# Fitting a nanobody to a nucleotidyltransferase domain

How does a binder cover oily side chains without stranding the charges beside them? The target, a bacterial nucleotidyltransferase domain-containing protein, poses this problem: its site mixes phenylalanines, acidic strand residues and a helix bearing both hydrophobic and basic groups.

Target sequence: MLNGIVEILKKYLDPERIILFGSRTKENFYKNADFDIAVDNKKVDIRKKRKIMEAIEEVAGLYSCDLVFLGSVEKDFRNIILNTGKVIYERGRKG

Starting nanobody: DVQLVESGGGLVQPGGSLRLSCAASESLSPMDNMAWYRQGPGEQRELVAVILAKGSQYYADSVKGRFTISRDNAKNMVYLLMSNLRPEDTAVYYCNRDVDSPWGQGTQVTVSS

All structures and outcomes here are computed, with none measured. Numbering runs sequentially along each chain, without an antibody scheme, and CDR1 to CDR3 are the nanobody's binding loops. Each round makes replacements in the running best, initially the starting nanobody, and is judged against it.

## Round 1: N33G+V50A+Y58H

Does N33G+V50A+Y58H increase binding, decrease it or leave it unchanged?

Prediction: It decreases sharply, and no reliable complex emerges. In the binder's CDR2, V50 touches target F77, while Y58 lies against target F21, G22 and F77 and hydrogen-bonds to target D36. Shrinking both may leave that aromatic patch poorly covered. CDR1's N33 only grazes the target, but glycine could loosen its loop.

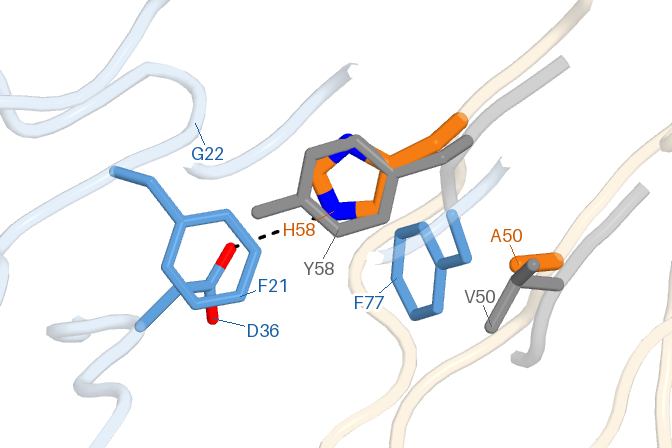
Y58H and V50A near target F21, G22, D36 and F77, with old side chains gray, new ones orange and target residues blue. These views use one predicted model apiece and draw its polar contacts as dashes; some don't hold up in repeat predictions, and the text doesn't count them.

## Round 2: Y58M+D98W

Would Y58M+D98W strengthen the grip?

Prediction: No, it weakens greatly, leaving the binder's placement uncertain. Methionine lacks the ring and hydroxyl of Y58, and tryptophan cannot reproduce the salt bridge from CDR3's D98 to target K43. Either loss could matter.

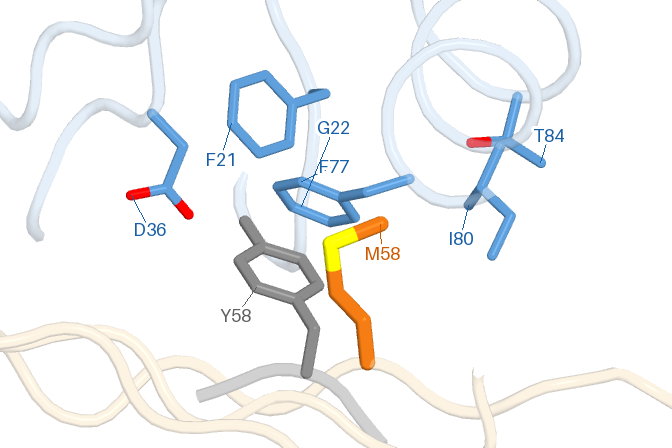
Y58M beside target F21, G22, D36 and F77.

## Round 3: V50A+D100Q

With V50A+D100Q, does the binder become less sticky?

Prediction: Yes, less sticky. Binder A50 still reaches target F77, and position 100 still just brushes target S72. Nearby, however, CDR3 rearranges: D98 loses its salt bridge to target K43, and V99 loses its backbone hydrogen bond to target S72. New contacts from both residues apparently fail to compensate.

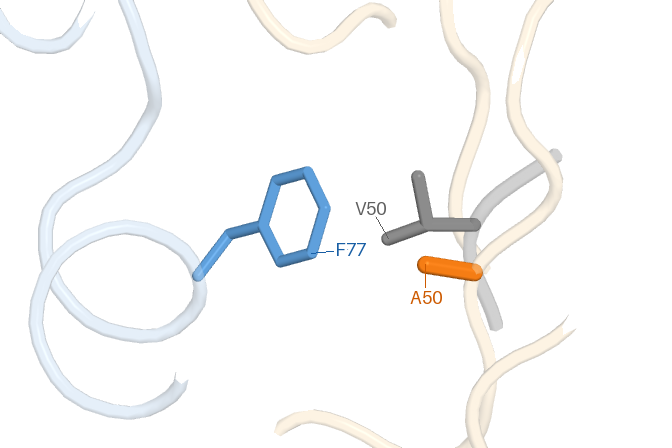
V50A next to target F77.

## Round 4: S29Y+A53N

How would you classify the effect of S29Y+A53N on binding?

Prediction: Essentially unchanged. CDR1's S29 only grazes target I46, and tyrosine finds no lasting partner. Binder N53 lacks the backbone hydrogen bond that A53 makes to target D66, and binder V99 slips from target S72 and V73. These contacts seem dispensable.

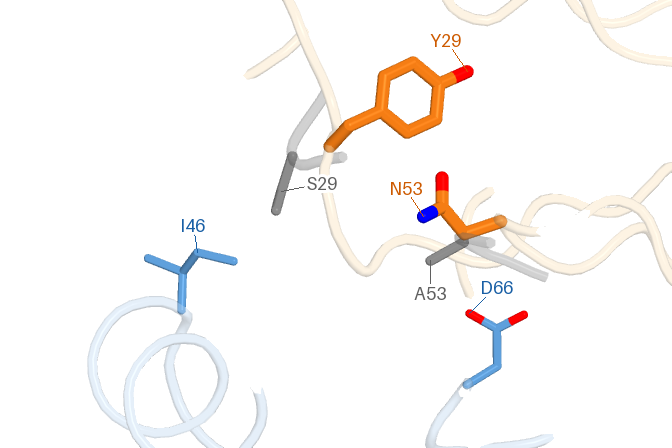
S29Y and A53N with target I46 and D66.

## Round 5: M31L+N33D

Would M31L+N33D tighten the hold on the target?

Prediction: No, binding stays roughly where it is. CDR1's M31 rests on the target helix at I46, K49 and M53, with a backbone hydrogen bond to K49. Leucine loses that bond but offers similar hydrophobic bulk to target I46 and R50. Binder D33 sits near target D66, a like-charge pairing this variant tolerates.

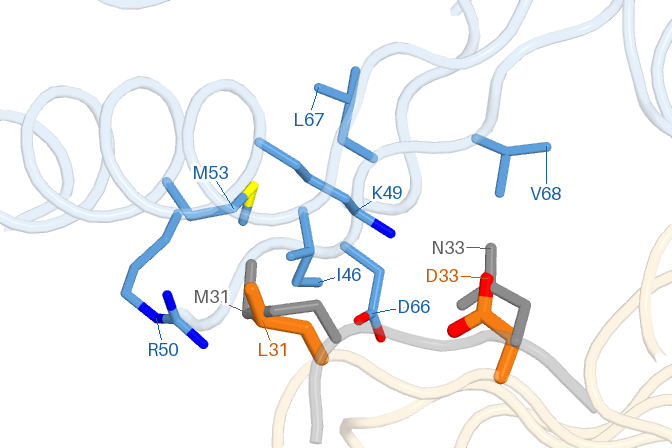
M31L and N33D near target I46, K49, R50, M53 and D66.

## Round 6: N33V+L52V+V99L

Does N33V+L52V+V99L make the binder less sticky?

Prediction: Yes, far less, with no dependable binding position. CDR2's L52 nestles among target F21, D36, D66, V68 and F77, and the shorter valine may not span them. Changes at the marginal N33 and at V99, which lines target S72 to E74, cloud the attribution.

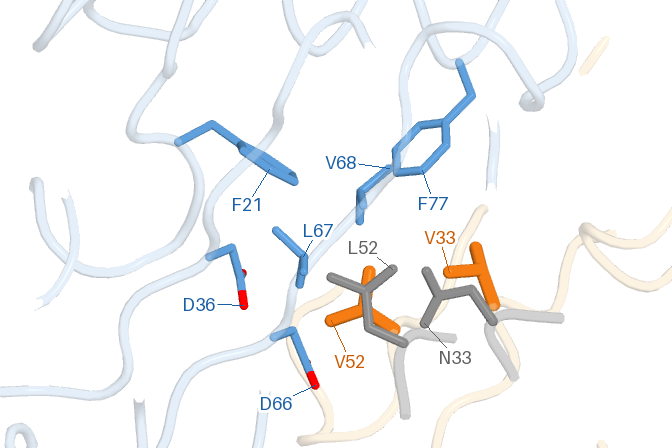
L52V and N33V among target F21, D36, D66, V68 and F77.

## Round 7: V50R+L52R+V99I

Is binding increased, decreased or unchanged by V50R+L52R+V99I?

Prediction: Greatly decreased, and the complex cannot be modelled with confidence. V99I is conservative, but two long, charged arginines replace hydrophobic residues touching target F77. Crowding and the cost of burying charge probably outweigh any attraction to the target's aspartates.

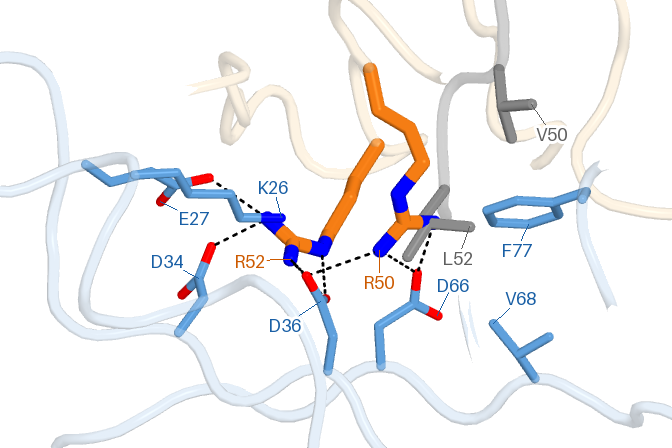
L52R and V50R near target D34, D36, D66, V68 and F77.

## Round 8: L52Y+G55S+D98L

Would L52Y+G55S+D98L give a firmer grip?

Prediction: No, a much weaker one, without a convincing fit. Tyrosine may be too large for the space binder L52 fills. Serine could restrict the CDR2 backbone at G55, which skims target D66, and D98L removes the charge that pairs with target K43.

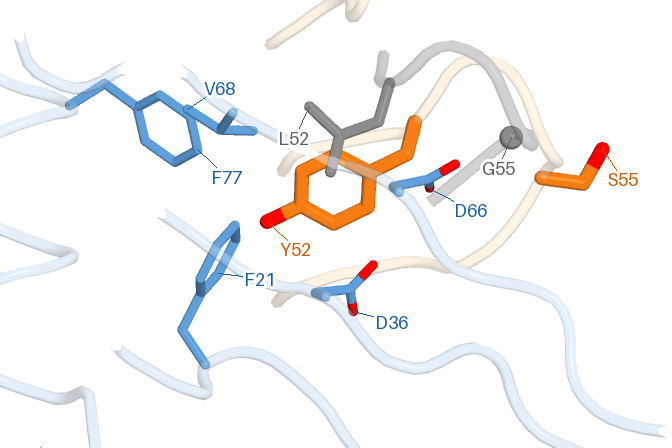
L52Y and G55S beside target F21, D36, D66, V68 and F77.

## Round 9: L52D+K54R+Y58E

Does the binder lose stickiness with L52D+K54R+Y58E?

Prediction: Yes, a great deal, and no trustworthy arrangement appears. Arginine preserves the charge with which CDR2's K54 pairs with target E57. The other replacements put acids where hydrophobic contacts stand, close to target D36 and D66, making repulsion plausible.

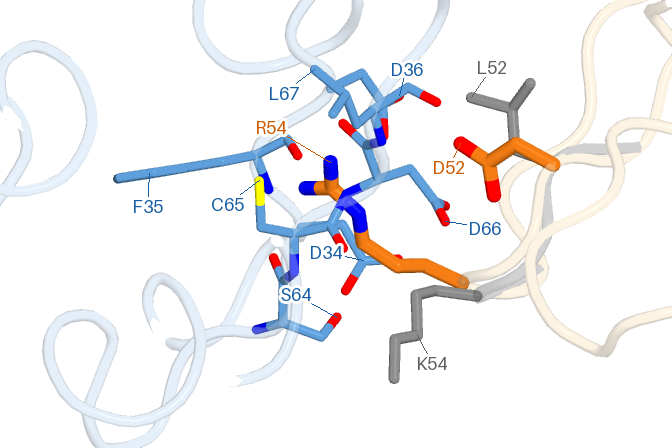
L52D and K54R, with the variant laid onto the earlier design's pose, near target D34, D36, S64 and D66.

## Round 10: N33F+L52E+R97G

Which way, if any, does N33F+L52E+R97G move binding?

Prediction: Far downward, with the docking unresolved. R97G removes a CDR3 positive charge near target K43, but L52E brings an acid between the target's aspartates, and N33F adds bulk. Small, large and charged substitutes for L52 have all accompanied collapse, suggesting that leucine's shape and oiliness both matter.

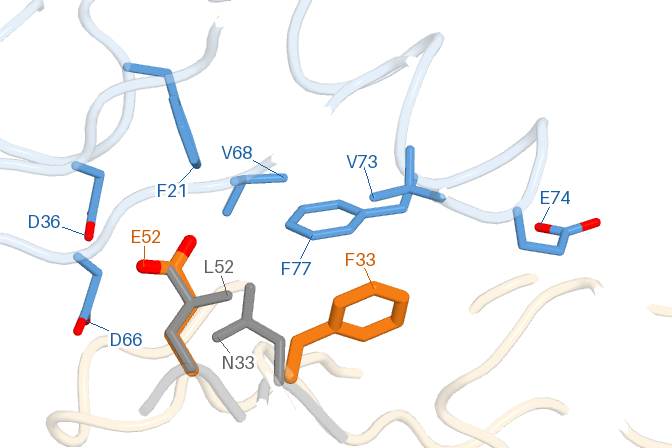
L52E and N33F near target F21, D36, D66, V68 and F77.

## Round 11: S29D+M31L+A53G

Would S29D+M31L+A53G strengthen binding?

Prediction: No, it stays about level. Binder D29 meets target I46 and forms a salt bridge with target R50, while L31 keeps the backbone bond to target K49. Binder G53 only brushes target D66. The new bridge may add little because water competes for surface charges.

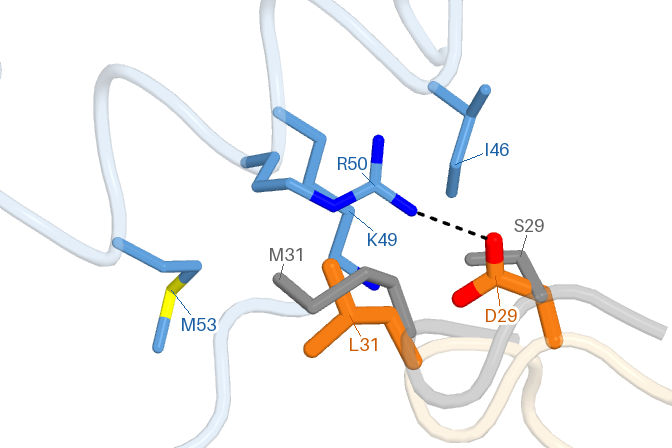
M31L and S29D along target I46, K49, R50 and M53.

## Round 12: M31L+A53G

Is the M31L+A53G variant less sticky?

Prediction: No, about equally sticky. Binder L31 covers target I46, K49, R50 and M53, and G53 retains the bond to target D66, which needs only backbone atoms. Comparison with round 11 suggests that S29D makes little difference in this setting.

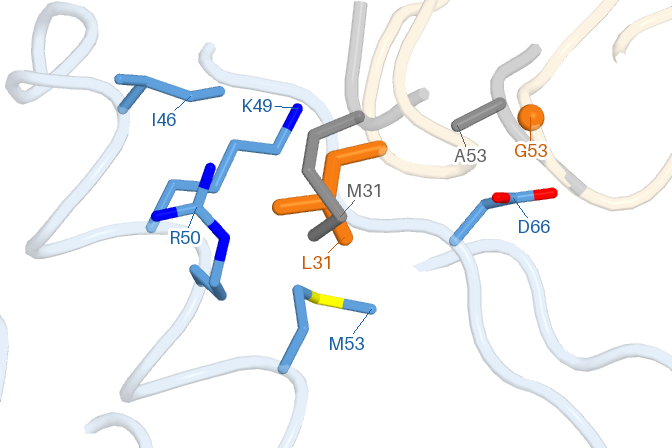
M31L and A53G with target I46, K49, R50, M53 and D66.

## Round 13: M31L+V99W

Does M31L+V99W raise binding, lower it or leave it alone?

Prediction: It raises binding, and this variant becomes the running best. Binder W99 gives up valine's backbone bond to target S72 but spreads across target V73, E74 and now F77. Binder D100 gains a salt bridge to target K43, and L31 stays on the helix. Since earlier M31L variants are neutral, the broad tryptophan ring is the likelier contributor, though it is never tried alone.

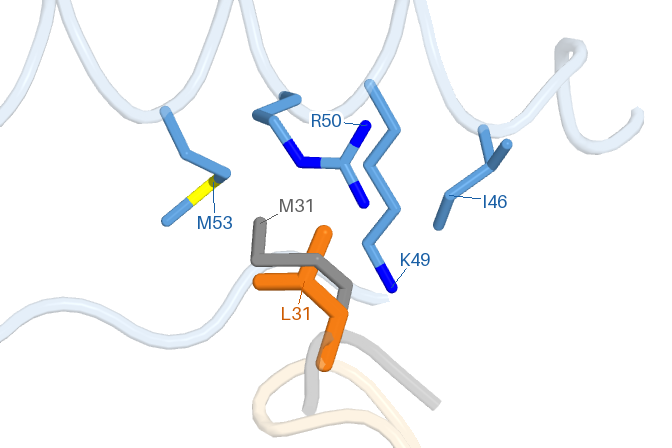
M31L against target I46, K49, R50 and M53.

## Round 14: V50T+S56Y+D100Y

Would V50T+S56Y+D100Y improve the grip?

Prediction: No, it weakens drastically, and the binder finds no assured position. Threonine brings polarity against target F77, tyrosine may crowd the spot where CDR2's S56 hydrogen-bonds to target D36, and D100Y removes the new bridge to target K43.

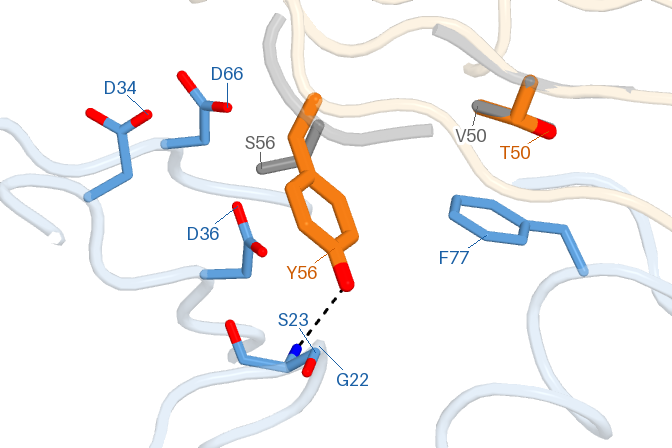
S56Y and V50T near target G22, D34, D36 and F77.

## Round 15: S29D+K54R

With S29D+K54R, does stickiness fall?

Prediction: No, it is much the same. Binder D29 again pairs with target R50. Like lysine, R54 forms a salt bridge to target E57 and a backbone bond to target D66, and it also touches target S64. Either long, basic side chain seems suitable, so K54R is an unlikely cause of round 9's collapse.

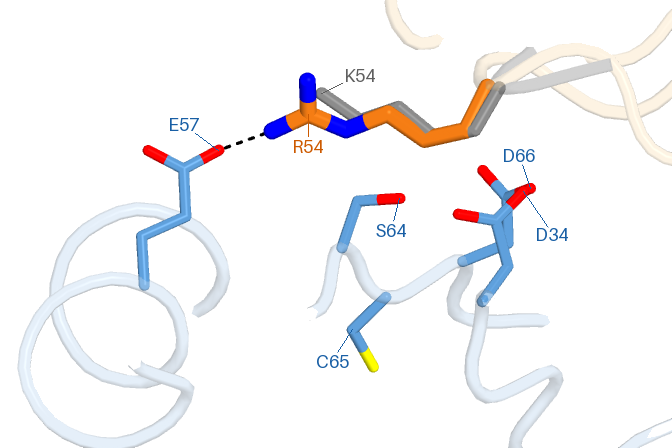
K54R beside target E57, S64 and D66.

## Round 16: L52R+K54W+S56N

How would you classify binding after L52R+K54W+S56N?

Prediction: Strongly decreased, with no credible complex. Three CDR2 contacts change together: arginine replaces the snug leucine, tryptophan removes the charge facing target E57, and asparagine alters the hydrogen-bond partner of target D36. Their effects cannot be separated.

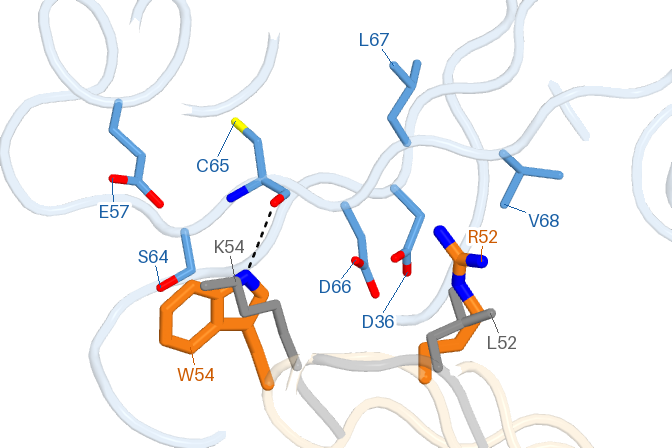
L52R and K54W near target D36, E57, D66 and V68.

## Round 17: S29N+S56W

Would S29N+S56W make the binder hold on harder?

Prediction: No, the grip weakens. Binder N29 touches target I46, and W56 reaches target F21, G22, D36 and F77. Yet serine's hydrogen bond to target D36 disappears, binder L52 leaves that aspartate, and framework L47 loses target D76. Covering a carboxylate while removing a hydrogen-bond partner may cost more than the added packing returns.

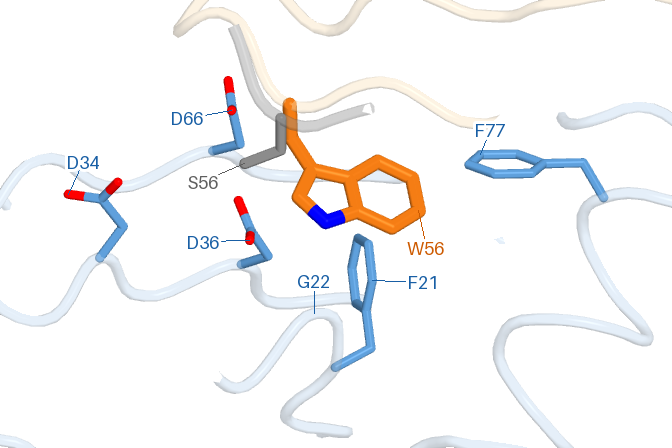
S56W among target F21, G22, D36 and F77.

## Round 18: S29D+D32I+N33D

Does S29D+D32I+N33D leave the binder less sticky?

Prediction: No, it becomes stickier and takes over as the running best. In CDR1, D29 pairs with target R50, I32 grazes target I46 where aspartate has no regular partner, and D33 lies near like-charged target D66. Binder W99 adds contact with target S72, while L47 shifts from target D76 to E74. These contacts do not clearly explain the gain. Only D32I is absent from earlier neutral variants, but the combination may be what matters.

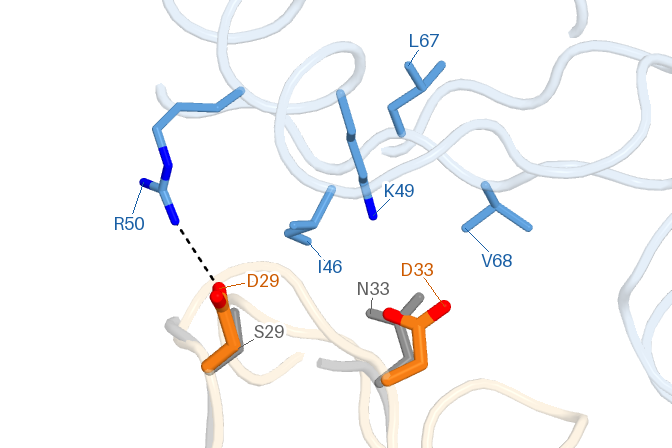
N33D and S29D near target I46, K49, R50, L67 and V68.

## What this target wants

The overall best design carries M31L+V99W from round 13 and S29D+D32I+N33D from round 18. Its predicted binding is far better than the starting nanobody's, although confidence in the modelled interface is moderate.

Final sequence: DVQLVESGGGLVQPGGSLRLSCAASESLDPLIDMAWYRQGPGEQRELVAVILAKGSQYYADSVKGRFTISRDNAKNMVYLLMSNLRPEDTAVYYCNRDWDSPWGQGTQVTVSS

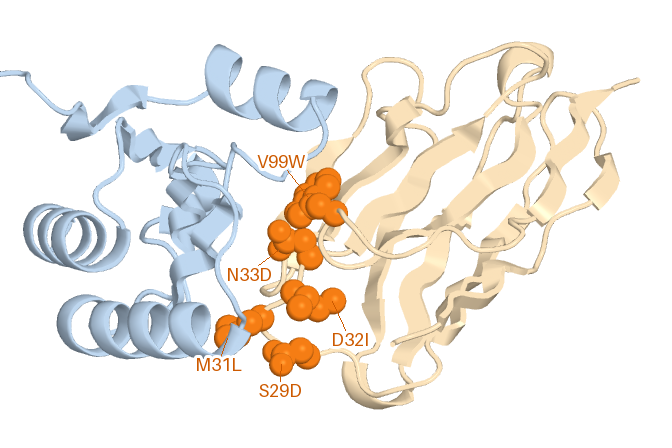
The final complex, with the target pale blue, the binder pale orange and side chains that differ from the start as orange spheres.

Because replacements come in groups, preferences at single positions remain inferences. The predictions favor hydrophobic cover around target F21 and F77: binder V50, L52 and Y58, joined by tryptophan at 99. Leucine or methionine at binder position 31 suits the target helix.

They also favor matched polar partners: binder S56 and Y58 for target D36, lysine or arginine at binder 54 for target E57, and binder D98 and D100 for target K43. Binder positions 29 and 53 appear more forgiving.

The predictions argue against resizing or charging binder L52, replacing the tyrosine at 58, putting a bulky ring at 56, or stripping CDR3 of its acids.